# Mutating a Minibinder Against Dihydrofolate Reductase

The target is dihydrofolate reductase from Erysipelothrix, possibly shown as a single domain.

Target sequence: MITCIAAMNQYGTIGRDGVMPWHSSEDLKHFKSYTMGKDLCMGRVTYEGLPQKLRGRNIHVITTDTTYPNSIQDINAFFKTYKNSEKECVVCGGGTIYELLLPICDKLVLSFIKDNDVIGDTYFPSFSINEFRIKEMREFKEYNLVIYERVI

Starting minibinder, the first template: MEKKVPVRADGEVVLVSWKDLIDFMKETGALDPDFDVDENFSEKTIEVMINLMQKDFNRDLIKKVKKQ

Structure prediction before any mutation:
Amino acid sequence: MITCIAAMNQYGTIGRDGVMPWHSSEDLKHFKSYTMGKDLCMGRVTYEGLPQKLRGRNIHVITTDTTYPNSIQDINAFFKTYKNSEKECVVCGGGTIYELLLPICDKLVLSFIKDNDVIGDTYFPSFSINEFRIKEMREFKEYNLVIYERVI
Amino acid sequence: MEKKVPVRADGEVVLVSWKDLIDFMKETGALDPDFDVDENFSEKTIEVMINLMQKDFNRDLIKKVKKQ
Repeated sequence: MITCIAAMNQYGTIGRDGVMPWHSSEDLKHFKSYTMGKDLCMGRVTYEGLPQKLRGRNIHVITTDTTYPNSIQDINAFFKTYKNSEKECVVCGGGTIYELLLPICDKLVLSFIKDNDVIGDTYFPSFSINEFRIKEMREFKEYNLVIYERVI
Repeated sequence: MEKKVPVRADGEVVLVSWKDLIDFMKETGALDPDFDVDENFSEKTIEVMINLMQKDFNRDLIKKVKKQ
């Protein structure tokens, strides 16, 4: 199973100048809880921006730089082991990585941050209504959660 | 009273009722036919959600609503 996890504001912004232009303790707790005990996949910029200790996760970085200990060199080969499997890889961004991997994702776990209207430079990619079905919609104090599952 | 969501396509903005929006999402397969959407769910989140969908969704929804 391949999952995209993302947070965006009321314009669909996921980043500005390489950082998230908001802060939500509830969303951060959601991210930490969802990713615990799972394999993560991300781009180099996102990886370098992480807190130093994300214990309980196995992190893979999409980069051509072979000095990264868990670098992904062949995307198709790497993600083949997650297709039709109960094993989950969680794609954590950034925008270029979401755009690259969205066509193969089975699940979208999307947070919509309240009361933030910053116009950014990075947005979550558009997707077809025919590909995904909404499975869960939940309202929280700082954000709303919408979970999509792929149907074709 | 009746909750409405602004739907944007091709420079046009149409206020679409919550019922018409949910019915269209079920008709197109975005929601299961028996999915229960809380009527109090955030309108602003729904606007972002439908803008993430491809442009044909909003255009087709506006077209359907105008037919009624």

Every structure and binding effect described here is computed, not measured; the effects are plausible, but they remain predictions.

## V48L on helix 2

What happens when V48, on the binder's helix 2, becomes the longer leucine? The V48L mutant ranks far worse than the template, which stays as it is. In the template, V48 packs against Q10 and F112 of the target, one polar residue and one aromatic. With leucine there, the model no longer places the binder reliably, so no new contacts can be read. A likely reason is size: the spot beside Q10 and F112 may have no room for a longer side chain.

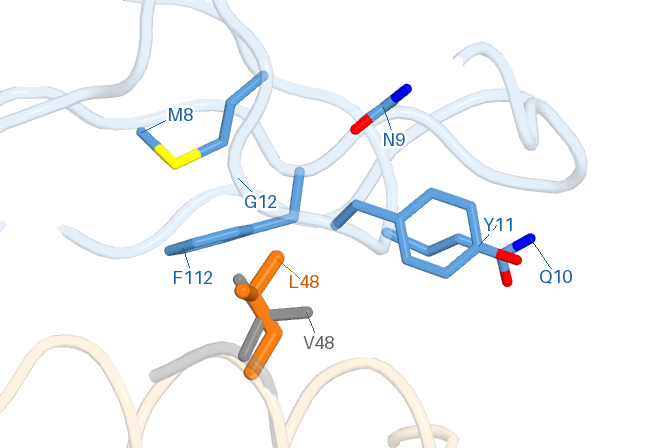
Close-up of V48L, with the old side chain in gray, the new one in orange and target residues, including Q10 and F112, in blue. Throughout, dashed lines are the polar contacts of just the one model drawn; only those that persist from model to model count as bonds in the text.

## D56M near the end of helix 2

D56 sits late in helix 2 of the binder and has no steady contact with the target. Does a long, nonpolar methionine find one? The D56M mutant scores far below the template, so aspartate stays. The model gives no trustworthy placement for M56, and the old residue had no contact to lose. The contacts therefore leave this large drop unexplained.

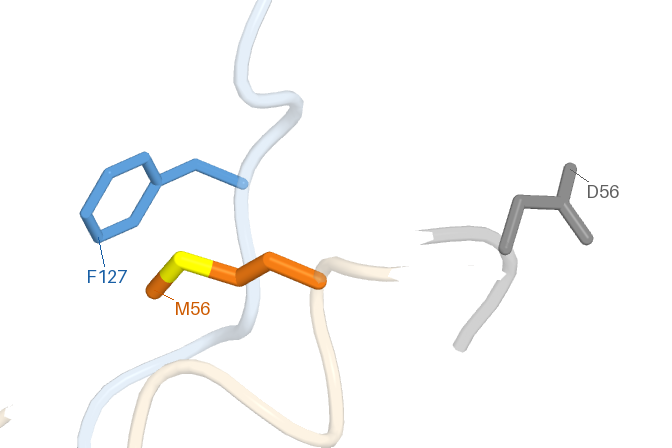
Close-up of D56M, the variant laid onto the earlier design's pose, with target residue F127 drawn.

## L52F on helix 2

Can an aromatic ring replace L52, a helix 2 residue in the middle of a nonpolar patch? Predicted affinity is far lower for L52F, and the template is kept. L52 packs on four target residues, M8, F112, F124 and F127, and its backbone also hydrogen-bonds with the backbone of F127. The phenylalanine mutant has no dependable pose in which to look for these contacts. Both side chains are nonpolar, so bulk is the likelier problem: the larger ring may not fit where leucine does.

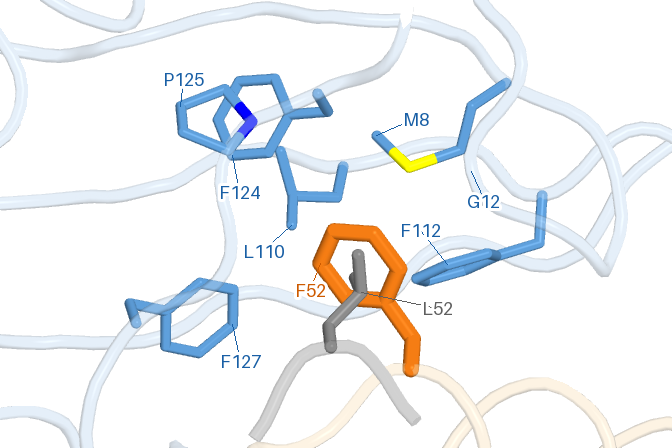
Close-up of L52F, with target residues including M8, F112, F124 and F127 drawn.

## A30Y in the binding loop

A30 lies in a binder loop, where its small side chain touches the target's I129 and its backbone pairs with the backbone of I134. Would a large aromatic side chain gain more? A30Y is expected to be a weaker binder than the template, which is carried on unchanged. The tyrosine has no settled position in the model, so neither the I129 contact nor the I134 hydrogen bond can be confirmed. Tyrosine is much larger than alanine, and it may crowd a loop that runs close to the target.

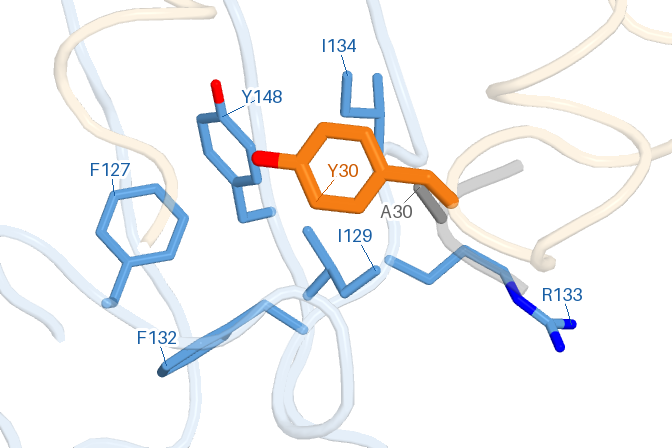
Close-up of A30Y, with target residues including I129 and I134 drawn.

## K55S on helix 2

What does a mutation do at a position with no steady contact? K55 is such a residue, on helix 2 of the binder, and K55S swaps its long, charged side chain for a short, polar one. The mutant ranks worse, and the lysine stays in the template. K55 touches nothing steadily beforehand, and the serine version has no firm pose to inspect. The contacts offer no explanation here.

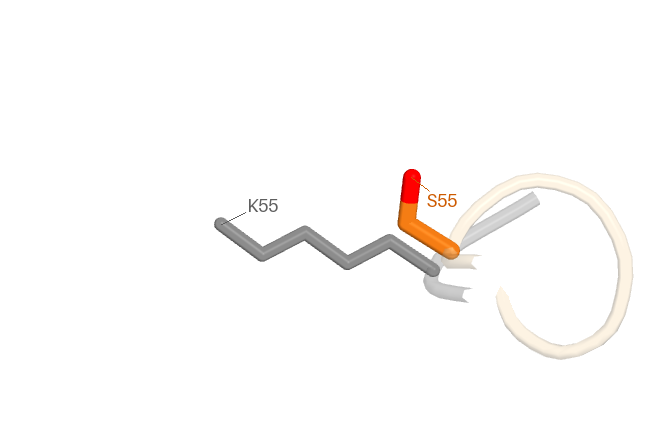
Close-up of K55S, where no target residue is close enough to be drawn.

## V48T on helix 2

Back at V48, what if size is nearly kept and only polarity changes? Threonine is close to valine in size but carries a hydroxyl group. V48T scores below the template, though its drop is smaller than that of V48L, and valine is retained. The contacts at stake are again those with the target's Q10 and F112, and again the model cannot place the mutant with confidence. The added polarity may suit the packing against F112 less well than valine's plain hydrocarbon surface.

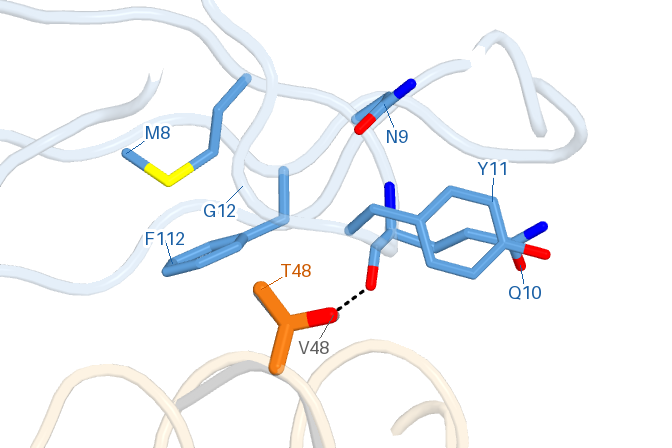
Close-up of V48T, with target residues including Q10 and F112 drawn.

## M53I on helix 2

M53, also on the binder's helix 2, reaches the target's I129. Does isoleucine, nonpolar but shorter and branched, do the same job? Predicted affinity is lower for M53I, so methionine remains. I129 is the only steady partner of M53, and the mutant's pose is too uncertain to show whether isoleucine still meets it. Since both residues are nonpolar, the difference may lie in reach, with the shorter side chain covering I129 less well.

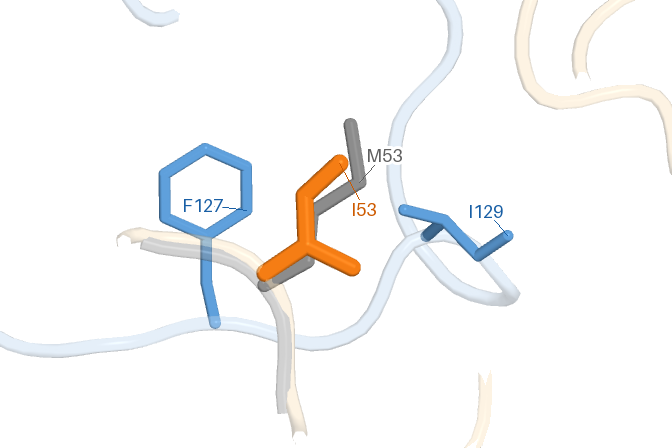
Close-up of M53I, with target residues F127 and I129 drawn.

## A30L, V37S and V48A together

This mutant changes two loop positions and one helix position of the binder: A30L adds bulk, V37S swaps a nonpolar side chain for a small polar one, and V48A trims valine. How does the set fare? It ranks far worse than the template, and none of the three mutations is kept.

Before the change, A30 touches I129 and pairs through its backbone with I134, V37 packs on M137, and V48 packs on Q10 and F112, all on the target. Afterwards no position is modelled securely. Lost nonpolar surface at 37 and 48 may contribute, but the three changes come together and the blame cannot be divided.

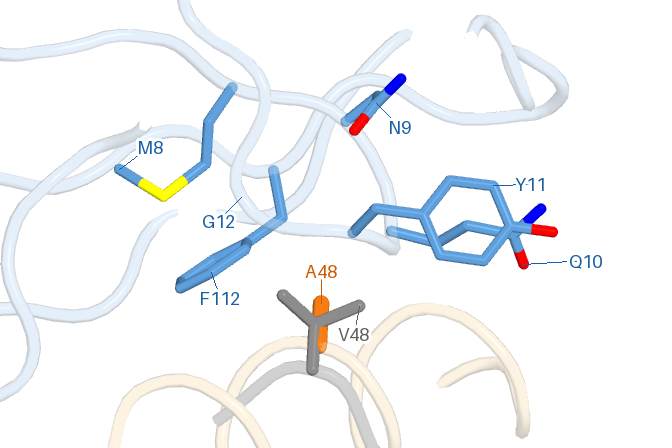
Close-up of V48A, with target residues including Q10 and F112 drawn.

## A30E, L31E and L52R together

Can charged side chains take over at nonpolar positions? A30E and L31E put two acids side by side in the binder's loop, and L52R puts a long basic residue on helix 2. The mutant is expected to be a far weaker binder, and the template does not change.

In the template, A30 and L31 lie against the target's I129 and I134, while L52 sits among M8, F112, F124 and F127. No reliable pose emerges for the charged version. Charge placed against such nonpolar neighbors is a plausible cause, although the result belongs to the trio and not to any one member.

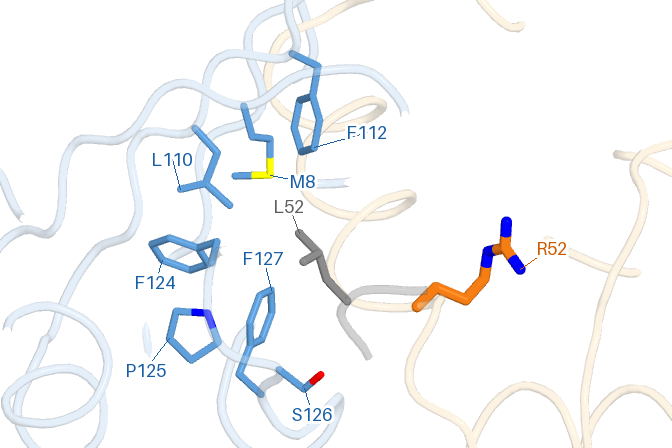
Close-up of L52R, the variant laid onto the earlier design's pose, with target residues including M8, F112, F124 and F127 drawn.

## A30V, Q54K and F57G together

Here a modest enlargement in the loop, A30V, joins Q54K on helix 2 and F57G in the loop that follows. Does the combination help? It scores far below the template, which goes forward untouched.

Each position has something to lose. A30 has its I129 contact and its backbone hydrogen bond with I134; Q54 packs on F127 and S128 and shares a backbone hydrogen bond with F127; F57 packs on I129. None of this can be traced in the mutant, whose pose is unclear. Glycine has no side chain to replace the ring of F57, which may matter, but the three mutations cannot be judged separately here.

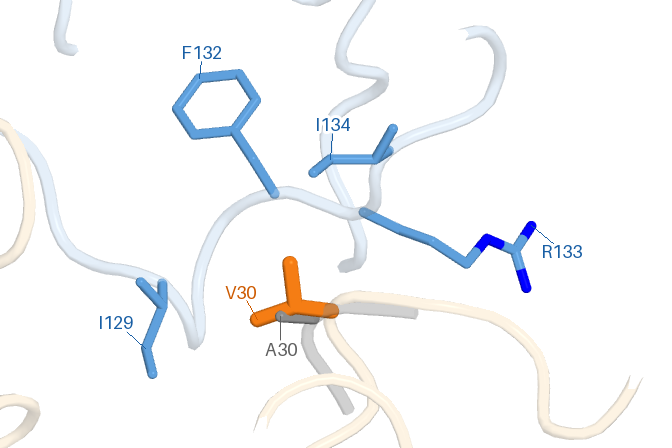
Close-up of A30V, with target residues I129, F132, R133 and I134 drawn.

## L52S on helix 2

What if L52 becomes small and polar instead of large or charged? L52S ranks far worse, and leucine keeps its place. The contacts in question are the packing on the target's M8, F112, F124 and F127, plus the backbone hydrogen bond with F127. The model finds no convincing position for the serine version. Serine offers little nonpolar surface to this patch, which probably explains at least part of the loss.

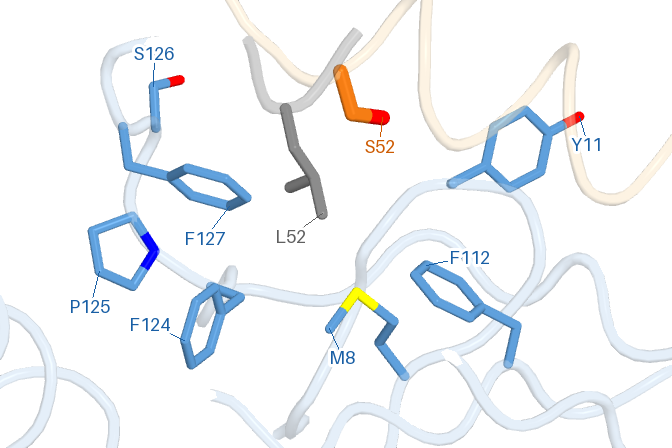
Close-up of L52S, the variant laid onto the earlier design's pose, with target residues including M8, F112, F124 and F127 drawn.

## A30Y, D32S and F35D together

Three mutations now fall in one binder loop: A30Y adds a ring, D32S removes a negative charge, and F35D replaces a ring with a negative charge. Does the rebuilt loop hold on? Predicted affinity is lower than the template's, and the original loop is kept.

D32 forms salt bridges with the target's R133 and K135, and F35 packs on K135, E136 and M137. A30 supplies its usual I129 contact and backbone link to I134. With the pose unresolved, no replacement contacts can be named. Serine cannot form the salt bridges of D32, a likely cost, but the mutant does not show how much each change contributes.

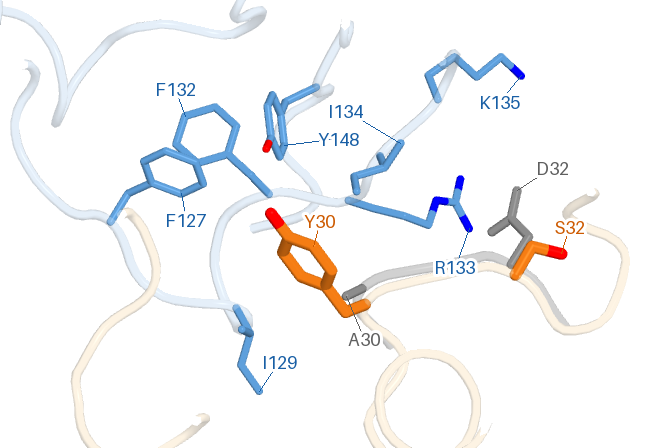
Close-up of A30Y and D32S, with target residues including I129, R133, I134 and K135 drawn.

## F41W, D56M and L61A together

F41W enlarges an aromatic side chain in a binder loop, D56M returns on helix 2, and L61A trims a helix 3 residue that has no steady target contact. What does this set do? The mutant ranks better than the template and becomes the new template, with all three mutations carried forward.

The binder shifts on the target. F41 packed on M137, R138 and N144, whereas W41 keeps only M137. M56 now packs on S128, I129, I134 and Y148, while A61 still touches nothing steadily. Elsewhere, D32 gains a backbone hydrogen bond with I134 and packing on K135, though it also comes close to the like-charged E149. Contacts from G29 to R133, V37 to M137 and T45 to F112 disappear.

The new nonpolar contacts of M56 may help in this shifted pose. D56M alone ranked far worse, however, so the gain belongs to the combination.

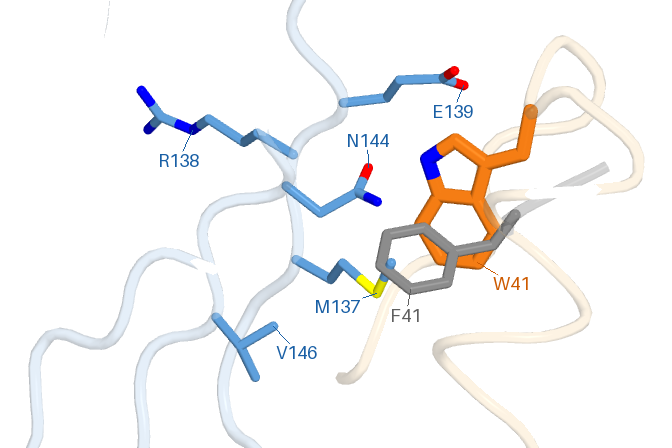
Close-up of F41W, with target residues M137, R138, E139, N144 and V146 drawn.

## F35P in the binding loop

In the new template, the loop residue F35 packs on four target residues: I134, K135, E136 and M137. Can proline stand in for it? F35P is expected to be a far weaker binder, and phenylalanine stays. The mutant's pose is not dependable, so none of the four contacts can be shown to survive. Proline is smaller and has no aromatic ring, so it probably cannot cover the same stretch of target.

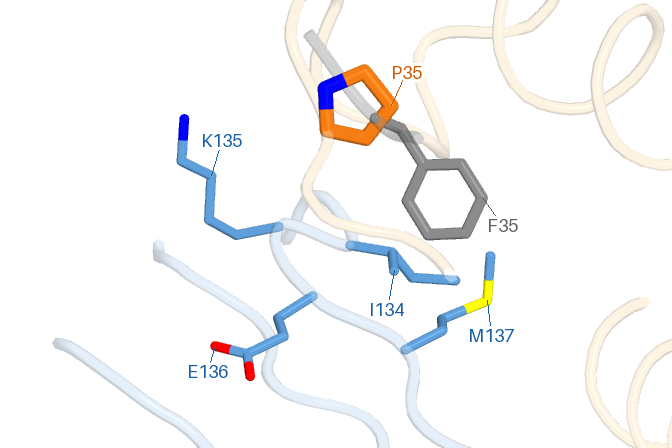
Close-up of F35P, with target residues I134, K135, E136 and M137 drawn.

## D32L in the binding loop

Does D32 need its charge, or would a nonpolar side chain of similar length serve? D32L scores far below the template, and the aspartate is retained. D32 makes salt bridges with the target's R133 and K135, packs on K135, and shares a backbone hydrogen bond with I134, all despite the nearby negative charge of E149. The leucine version has no secure pose. Leucine cannot form salt bridges, and losing that charge pairing is the simplest explanation.

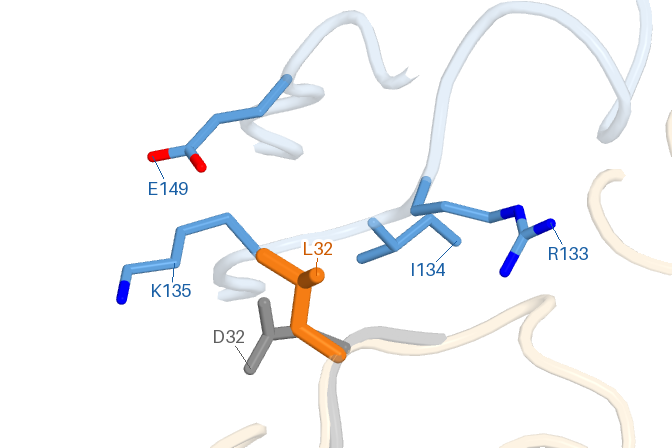
Close-up of D32L, with target residues R133, I134, K135 and E149 drawn.

## A30V in the binding loop

A30V was last seen beside two other mutations. What does it do by itself, in the shifted pose? The mutant ranks better, so V30 joins the template. A30 had only its backbone hydrogen bond with the target's I134; V30 keeps that bond and also packs on I129. R59 of the binder gains contacts with F127 and S128 as well. Valine's modest extra nonpolar surface is a reasonable source of the gain, since it reaches I129 without disturbing the backbone link.

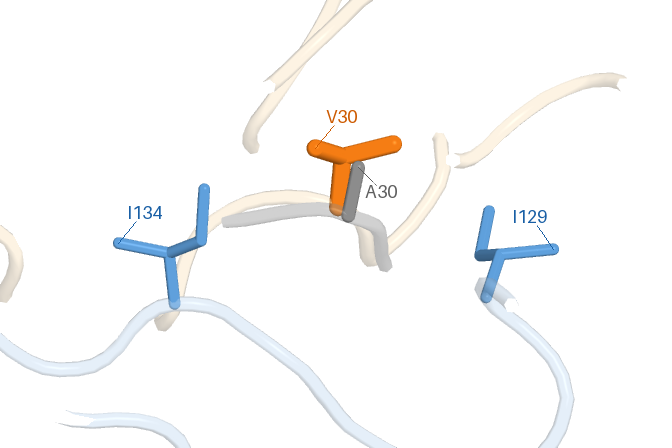
Close-up of A30V, with target residues I129 and I134 drawn.

## M49L on helix 2

M49 packs on the target's M137 from helix 2 of the binder. Is leucine, also nonpolar but more compact, a fair exchange? M49L is predicted to be the stronger binder, and it replaces the template. L49 keeps the M137 contact. Around it, V48 now packs on M137 and L52 on V146, while R59 loses its contacts with F127 and S128. The compact leucine may let its neighbors settle closer to the target, although the contacts alone do not prove it.

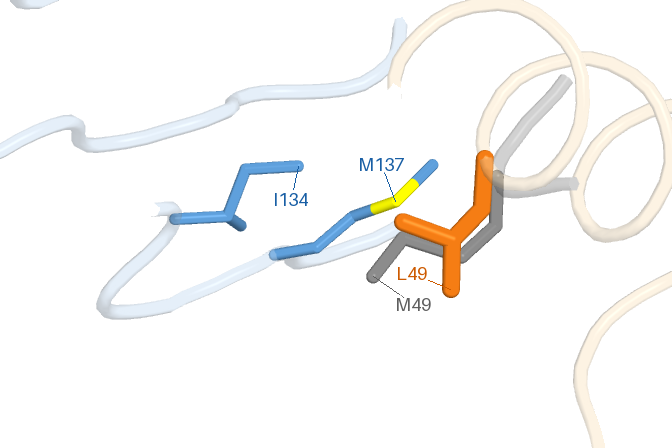
Close-up of M49L, with target residues I134 and M137 drawn.

## The final design

The last template is the best design overall, and it ranks far better than the starting one. It carries A30V, F41W, M49L, D56M and L61A.

Final minibinder: MEKKVPVRADGEVVLVSWKDLIDFMKETGVLDPDFDVDENWSEKTIEVLINLMQKMFNRDAIKKVKKQ

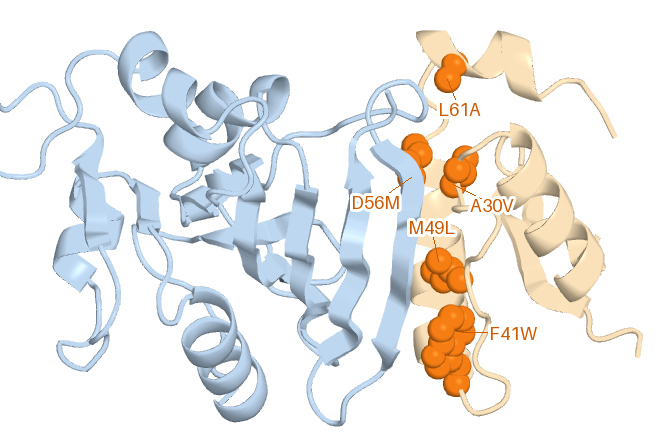
The whole final complex, with the target in pale blue, the binder in pale orange and the side chains that differ from the start as orange spheres.

## What this target wants from a binder

The predictions favor a loop that lies along the target's I129 to M137 stretch. Position 30 suits a mid-sized nonpolar residue: valine helps in the shifted pose, whereas tyrosine ranks worse on the earlier one. Position 32 calls for an acid facing R133 and K135, and position 35 for a phenylalanine across I134 to M137. Leucine at 32 and proline at 35 are both predicted to cost a great deal.

Helix 2 favors nonpolar side chains of the right size. Leucine at 49 is preferred to methionine. Valine at 48 outranks leucine and threonine, and leucine at 52 outranks phenylalanine and serine, though all of these comparisons come from the earlier pose. At 53, methionine is favored over isoleucine, again in that earlier pose.

Some lessons stay tentative. Tryptophan at 41 and methionine at 56 arrive together, along with L61A, and methionine at 56 fares far worse alone on the starting design. Position 31 meets I134 with leucine, but its only replacement, glutamate, comes in a group. S42, K44 and T45 of the final binder make polar or charged contacts with the target's E139, D115 and N144; they are worth keeping, but no mutation tests them.

What the predictions advise against is added bulk or polarity at 48 and 52, loss of the acid at 32, and loss of the ring at 35. They also caution against treating a position without contacts as free to change, since K55S ranks worse for no visible reason.